# An antibody against a hydrophobic patch ringed with positive charge

This site poses a mixed chemical problem. Methionines and aromatic rings form a greasy surface with arginines and a lysine around it, so a binder has to cover the nonpolar part without stranding the charges. The target was a TfoX/Sxy family protein from Microbulbifer, possibly a single domain of it, and the binder was an antibody Fv.

Target sequence: MSSEEELLSRVRKAFSQVPNVTERRMFGSMGFLVNGNLCIGCRPERIMCRIDPELHDKAIAQNGCRTVVMRGHEYRGWVYVDADSVRTQHSLKRWIDQALSYVESLPPKER

Starting heavy and light chains: VH: EVQLVESGGGLVQPGGSLRLSCAASGFTIDDVIMSWVRQAPGKGLEWVASISLYLDVTDYADSVKGRFTISADTSKNTAYLQMNSLRAEDTAVYYCARVTEPKSALDLWGQGTLVTVSS VL: DIQMTQSPSSLSASVGDRVTITCRASQDVRRFLAWYQQKPGKAPKLLIYSVTSLQSGVPSRFSGSGSGTDFTLTISSLQPEDFATYYCQQSRGRTWTFGQGTKVEIK

This is the structural model for those sequences.
Amino acid sequence: MSSEEELLSRVRKAFSQVPNVTERRMFGSMGFLVNGNLCIGCRPERIMCRIDPELHDKAIAQNGCRTVVMRGHEYRGWVYVDADSVRTQHSLKRWIDQALSYVESLPPKER
Amino acid sequence: EVQLVESGGGLVQPGGSLRLSCAASGFTIDDVIMSWVRQAPGKGLEWVASISLYLDVTDYADSVKGRFTISADTSKNTAYLQMNSLRAEDTAVYYCARVTEPKSALDLWGQGTLVTVSS
Amino acid sequence: DIQMTQSPSSLSASVGDRVTITCRASQDVRRFLAWYQQKPGKAPKLLIYSVTSLQSGVPSRFSGSGSGTDFTLTISSLQPEDFATYYCQQSRGRTWTFGQGTKVEIK
């Protein structure tokens, strides 16, 4: 059983030691913003991760990770990771840390 | 109750600048794609620019790329179109509109604001 | 860019007539196709999205059909309030384009 609150609670825990994080409801997801830049978008069935575009192909080679596609357009640097692929906190944190590594390098964004 | 209201249009000389505003009420702009669409007098509709705050993506028509900048202020629930290096062919009514993910279509439009670029 | 070509550019019709307007895309736009109505001095209004889905509040005499590159808007029995200009629009990907419009006038 993977509930919306269970995955969201686990994502919150992974961000607990990260400075300058805010939560904002965005596009039907709970967004986790780091210095104003969206890092993780959370829904019950998957997380969306913003990662280094140069690492995109390596990321989608992993089971349960796929390119974000909207209106037929592939968004390089954005991936969905299925909830079933991050059942442990360790596996979830690995994806979140990859996204953090990229997003923390971005210029701060006013929201 | 759900609406978009444009403002900031007016008369400007070629080469000048103008900033349009689009205030949203009844929904948050974080949940949608905000767009600008223009219509020159007696002409059809032309998409100008869009912003997705979710994917942090902006897109522009080739005719305005490099001269116009779309942006947003979530604290004011407002989108903007900064128009620089204006030309006579930019004369149009500028509409603000939104796109929701399920529809992928402009389901809410403002009333429009007129921009006249005249030498 | 994907070019959208409407036909005809204008038409004259009587109340009660069946009206069809066609829209052709230069490339496959899948289901990312919408129709708008615009009356003089007013903002456009969404009629149909995703080729066939009727926007809330739009009368059932409006319908859409087609797929891929060829699309049709049909008004089954034209009413006085339907005299307007109609636009198709593709929203596939990141850059969007409108057809040039079709003006529907009273005969």

All structures and effects on binding described here were computed, and none was measured at the bench. Numbering runs sequentially along each chain rather than following an antibody scheme. Binder residues are marked heavy or light, and all others belong to the target.

## CDR-H2 and the loops beside it

The first design combined heavy L55F with light G93Y and R94K. Heavy Leu55 had packed against Met48, Met70, Tyr75 and Trp78, light Gly93 had hydrogen-bonded to Arg71 through its backbone, and light Arg94 had rested on His73 and Tyr75. The design ranked far lower than the start. It could not be placed reliably on the target, which left no trustworthy contacts to explain the result.

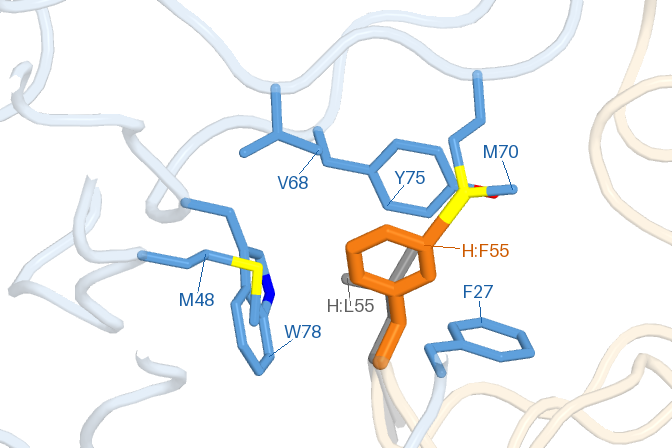
Heavy L55F near target Met48, Met70, Tyr75 and Trp78, with the old side chain gray, the new one orange and the target's residues blue. In every panel, a dashed line is a polar contact in that particular model; some don't hold up in repeat predictions, and the text doesn't count them.

Heavy D31L and S104D came next, replacing an aspartate that hydrogen-bonded to the Phe27 backbone and a serine that lay against Arg71. Predicted affinity decreased. Heavy Leu31 packed on Arg24 and Met26 but could not supply the hydrogen bond, and heavy Tyr54 slipped off Phe27 and Met48. Heavy Asp104 simply packed on Arg71. The lost backbone anchor was a plausible cause.

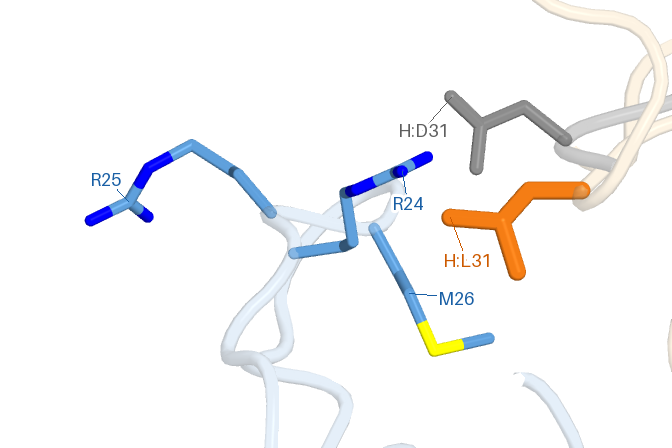
Heavy D31L beside target Arg24, Arg25 and Met26, with the old binder laid onto the new pose.

Heavy L55Y and light R94L changed the leucine in the hydrophobic patch and the arginine on His73 and Tyr75. This pair ranked much worse. Heavy Tyr55 reached further, to Phe27 and Val68, but heavy Tyr54 lost Met70, heavy Glu101 lost its salt bridge to Arg43, and light Leu94 touched only His73. The larger ring may have gained its contacts by displacing its neighbors.

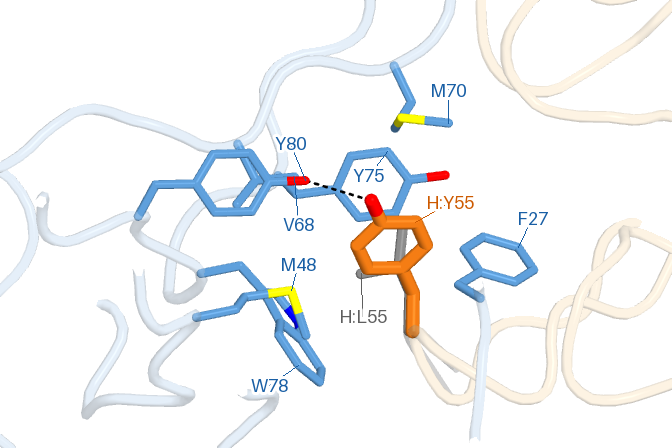
Heavy L55Y among target Phe27, Met48, Val68, Met70, Tyr75 and Trp78.

Heavy V32F and Y54I followed. The valine had only grazed Phe27, whereas the tyrosine had spanned Met26, Phe27, Leu38, Met48 and Met70 and hydrogen-bonded to Ser29. The design ranked lower. Heavy Ile54 kept only Met26, and heavy Phe32 found no lasting partner. A short, branched side chain probably could not cover what a flat ring had.

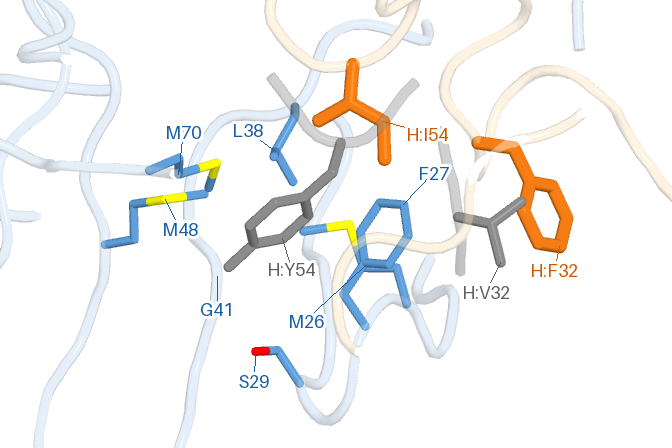
Heavy Y54I and V32F with target Met26, Phe27, Ser29, Leu38, Met48 and Met70.

Heavy D31Q and D56Y removed two carboxylates, the first bonded to the Phe27 backbone and the second salt-bridged to Arg50 and Lys109. Predicted affinity fell sharply, and no dependable pose emerged. Losing negative charge against such a basic rim was a reasonable explanation, though an unconfirmed one.

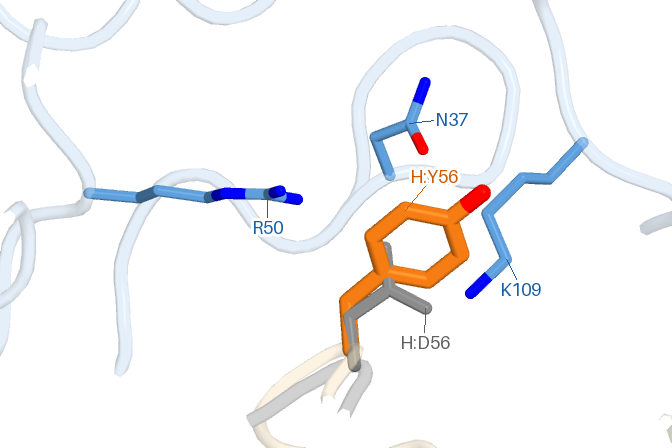
Heavy D56Y near target Asn37, Arg50 and Lys109.

## Heavy position 54 and the light-chain edge

Heavy Y54F took the hydroxyl off the ring that bonded to Ser29. With it came light R30G and R92Y, at arginines that had merely brushed Gly72 and Arg71, respectively. The design ranked higher, and all three edits entered the running best. Heavy Phe54 kept the hydrophobic packing without the hydrogen bond, light Tyr92 settled against Arg71 and Gly72, and light Gly30 made no stable contact. The new packing and reduced positive charge near Arg71 could both have contributed.

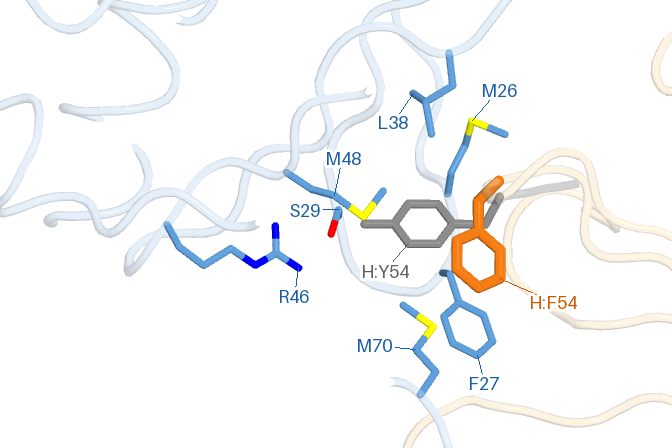
Heavy Y54F with target Met26, Phe27, Ser29, Leu38, Met48 and Met70.

On this background, heavy F54P and light F32L and R94T replaced the ring in the patch, a ring on Arg71, and the arginine on His73 and Tyr75. Together they were expected to hurt binding. Heavy Pro54 barely reached Leu38 and Trp78, light Leu32 still met Arg71, and light Thr94 lost Tyr75. The uncovered patch looked like the main cost.

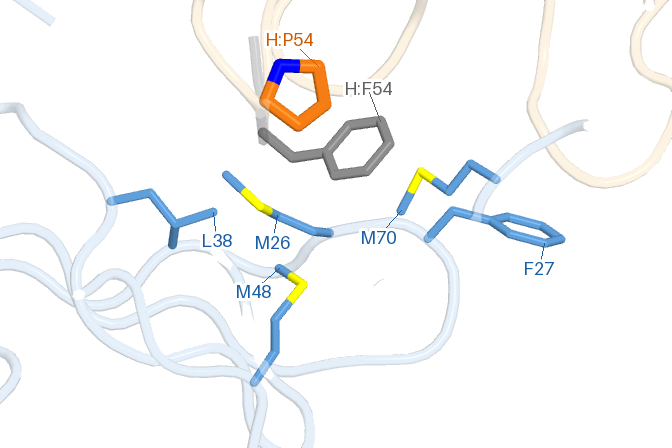
Heavy F54P with target Met26, Phe27, Leu38, Met48 and Met70.

Heavy F54K, again with light F32L, changed the same two rings while leaving light Arg94 in place. It ranked far below the running best. The pose shifted, heavy Lys54 touched only Met48, and light Tyr92 came off Arg71. A positive charge was probably a poor match for a greasy surface with basic surroundings.

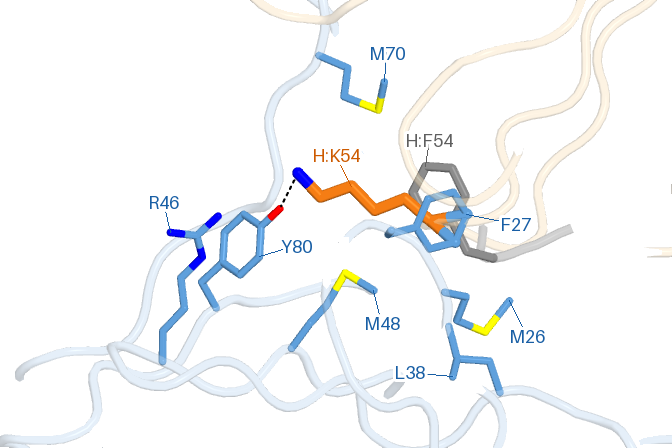
Heavy F54K near target Met26, Phe27, Leu38, Arg46, Met48 and Met70.

## The polar rim

Heavy D31Y, F54Y and S104D altered the anchor to the Phe27 backbone, the ring in the patch and the serine against Arg71. The combination ranked worse. Heavy Tyr31 packed on Arg24 and Met26, heavy Tyr54 only skimmed the patch, and heavy Asp104 stayed on Arg71. Since tyrosine had fitted at heavy 54 originally, the bulky replacement for heavy Asp31 may have pulled it out of place.

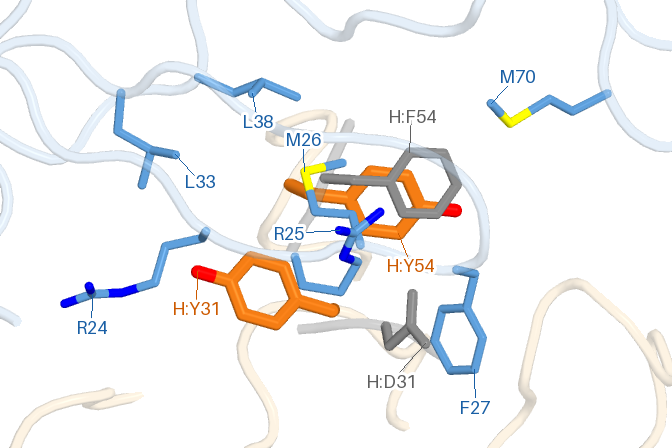
Heavy F54Y and D31Y with target Arg24, Met26, Phe27, Leu38 and Met70.

Heavy T28V changed a residue with no regular target contact, while heavy D56L replaced the partner of Arg50 and Lys109. A large decrease in predicted affinity followed. Heavy Val28 remained out of contact, and heavy Leu56 packed on Leu38, apparently a poor exchange for the salt bridges. Heavy Val57 also lost Tyr75.

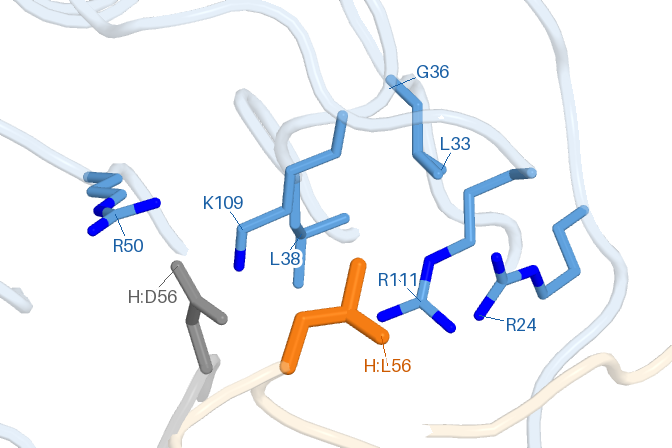
Heavy D56L with target Leu38, Arg50, Lys109 and Arg111.

Heavy S104D was then paired with light W96F, where the serine had packed on Arg71 and the tryptophan had by now only grazed it. The ranking was essentially unchanged, and neither edit was kept. Both new residues packed on Arg71, without a salt bridge, while light Tyr92 lost that contact. The gains and losses may have cancelled.

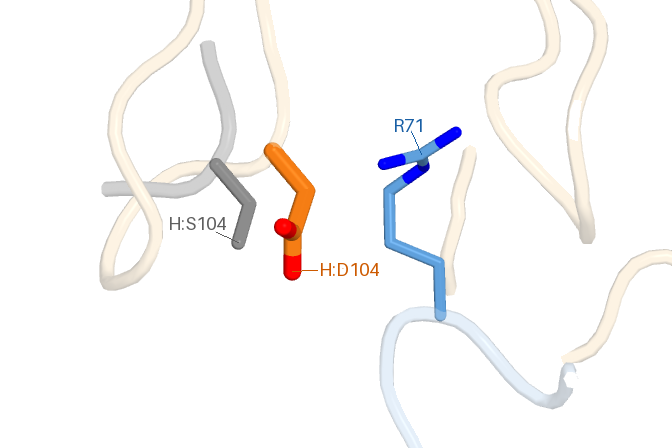
Heavy S104D beside target Arg71.

## Around Phe27, Met70 and Tyr75

Heavy S52F and L106F put rings at two positions that had made no consistent contact with the target. Predicted affinity increased, and both joined the running best. Heavy Phe52 packed on Phe27 and Met70, while heavy Phe106 remained out of contact. Light Trp96 regained Arg71, although light Ser91 lost its backbone bond to it. Extra coverage of the patch was the simplest explanation, but an indirect effect of heavy Phe106 remained possible.

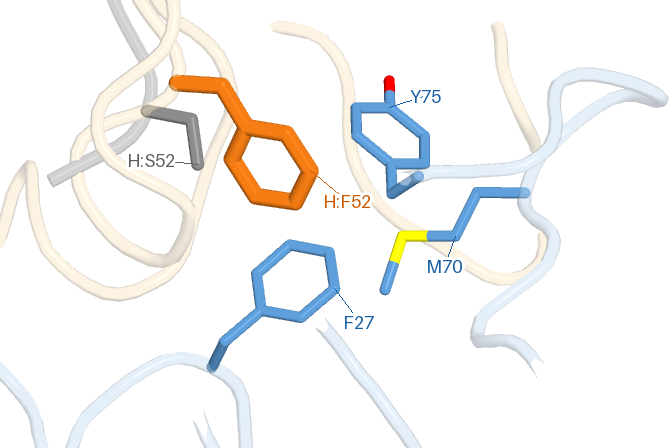
Heavy S52F with target Phe27, Met70 and Tyr75.

Heavy D31E lengthened the side chain bonded to the Phe27 backbone, and light F32N replaced a ring lying on Arg71. The design ranked much lower. Heavy Glu31 kept the hydrogen bond and added Met26, but light Asn32 hardly touched Arg71. That pointed toward the lost ring, although the longer acid could also have been costly.

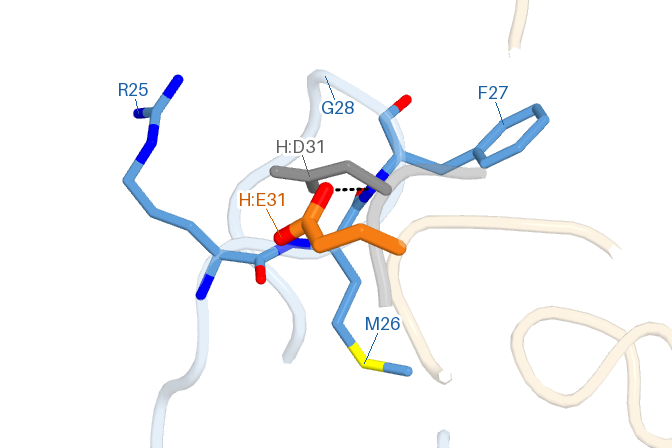
Heavy D31E beside target Arg25, Met26, Phe27 and Gly28.

Heavy F54Y and L55I were conservative edits to the ring on Met26, Phe27, Ser29, Leu38 and Met48 and the leucine on Met48, Met70, Tyr75 and Trp78. Predicted affinity stayed about level, so the running best stood. Heavy Tyr54 restored the Ser29 hydrogen bond, and heavy Ile55 kept all its partners except Met70. The hydroxyl therefore seemed optional, and the earlier gain with heavy Y54F may have owed more to the light-chain edits.

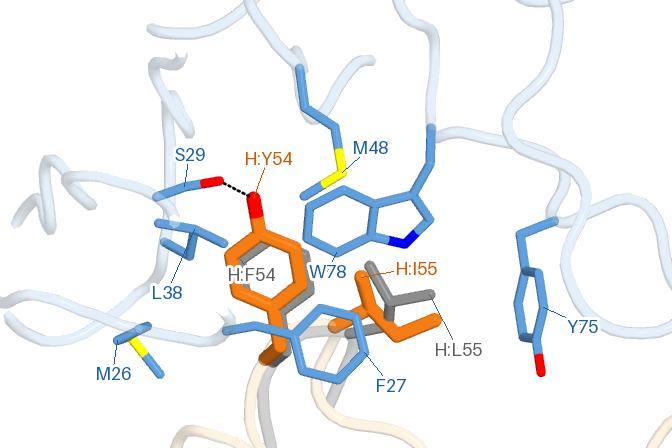
Heavy F54Y and L55I with target Met26, Phe27, Ser29, Leu38, Met48, Tyr75 and Trp78.

Heavy L55V shortened that same leucine, and light R94Y replaced an arginine that packed on His73 and Tyr75 and now also hydrogen-bonded to His73. These edits were expected to hurt considerably. Heavy Val55 reached only Trp78. Light Tyr94 kept His73 and bonded to the Glu74 backbone but lost Tyr75. With both residues off Tyr75, that end of the patch was probably underpacked.

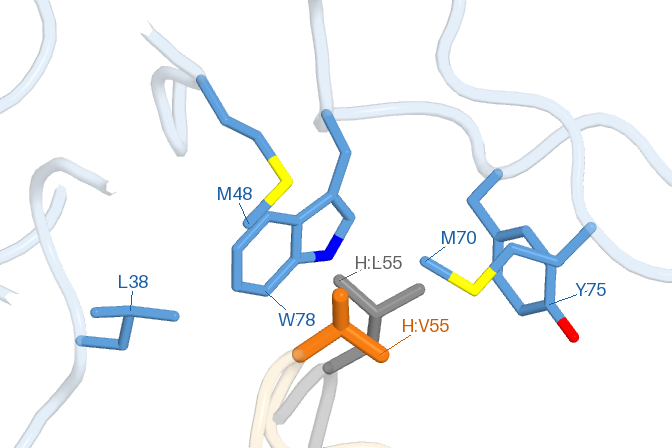
Heavy L55V with target Met48, Met70, Tyr75 and Trp78.

## The Arg50 and Arg71 flanks

Heavy D56E extended the acid paired with Arg50 and Lys109, and light G93W added bulk where the backbone bonded to Arg71. The design ranked far worse. Heavy Glu56 kept its salt bridges and added Arg111 and the Leu38 backbone. Light Trp93 kept its backbone bonds and packed on Gly72 and His73, while light Arg94 lost Tyr75. These mostly richer contacts did not explain the drop, and strain from replacing a glycine was only a conjecture.

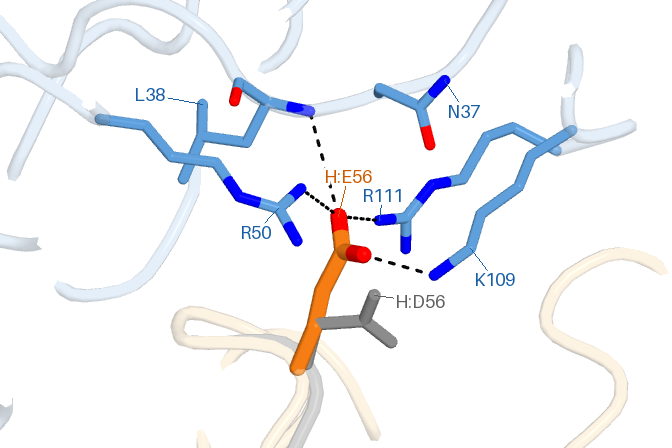
Heavy D56E with target Leu38, Arg50, Lys109 and Arg111.

Heavy P102S and S104D changed a CDR-H3 proline with no persistent target contact and the serine resting on Arg71. The design ranked better and became the running best. Heavy Ser102 stayed out of contact, but heavy Asp104 now formed a salt bridge with Arg71, which it had not done in any earlier design. Removing the proline may have freed the loop to aim the carboxylate, though the previously adopted edits could also have prepared the site.

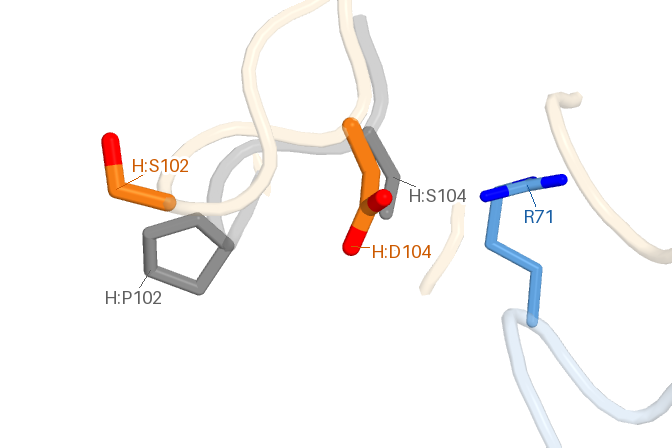
Heavy S104D and P102S with target Arg71.

## The assembled interface

That design was the best overall, ranking far higher than the start with a confidently predicted interface. It carried heavy S52F, Y54F, P102S, S104D and L106F, and light R30G and R92Y.

Final heavy and light chains: VH: EVQLVESGGGLVQPGGSLRLSCAASGFTIDDVIMSWVRQAPGKGLEWVASIFLFLDVTDYADSVKGRFTISADTSKNTAYLQMNSLRAEDTAVYYCARVTESKDAFDLWGQGTLVTVSS VL: DIQMTQSPSSLSASVGDRVTITCRASQDVGRFLAWYQQKPGKAPKLLIYSVTSLQSGVPSRFSGSGSGTDFTLTISSLQPEDFATYYCQQSYGRTWTFGQGTKVEIK

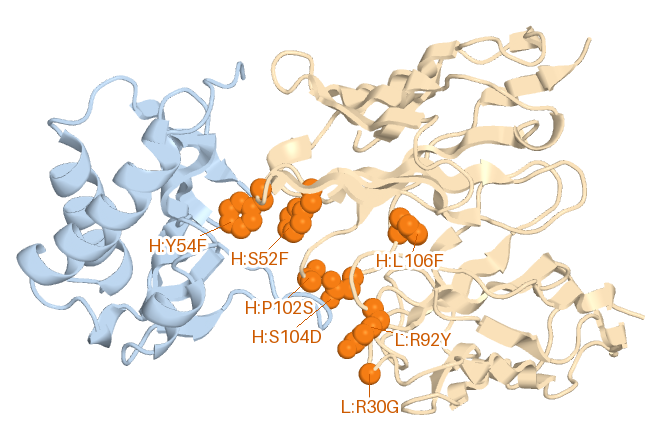
The whole final complex, with the target pale blue, the binder pale orange and the side chains that differ from the start as orange spheres.

## What this target wants

The predictions favored a hydrophobic CDR-H2 over the patch formed by Met26, Phe27, Leu38, Met48, Met70, Tyr75 and Trp78. That meant phenylalanine at heavy 52, phenylalanine or tyrosine at heavy 54, and leucine or isoleucine at heavy 55, with heavy Val57 on Tyr75.

Around the rim they favored acids: heavy Asp30 for Arg24, heavy Asp31 for the Phe27 backbone, heavy Asp56 for Arg50 and Lys109, and heavy Glu101 for Arg43. Arg71 was best served by heavy Asp104, accompanied by heavy Ser102, together with the rings of light Phe32, Tyr92 and Trp96 and the backbone of light Gly93. Light Arg94 covered His73 and Tyr75.

Because edits came in groups, the cautions apply to combinations rather than proven single effects. The predictions disfavored designs that removed the ring at heavy 54 or light 32, put valine or an aromatic at heavy 55, enlarged light Gly93, or replaced light Arg94. They also disfavored every design that changed heavy Asp31 or Asp56, even to glutamate. Added contacts were a poor guide on their own, and the favored designs extended the packing or improved the charge match while leaving these anchors in place.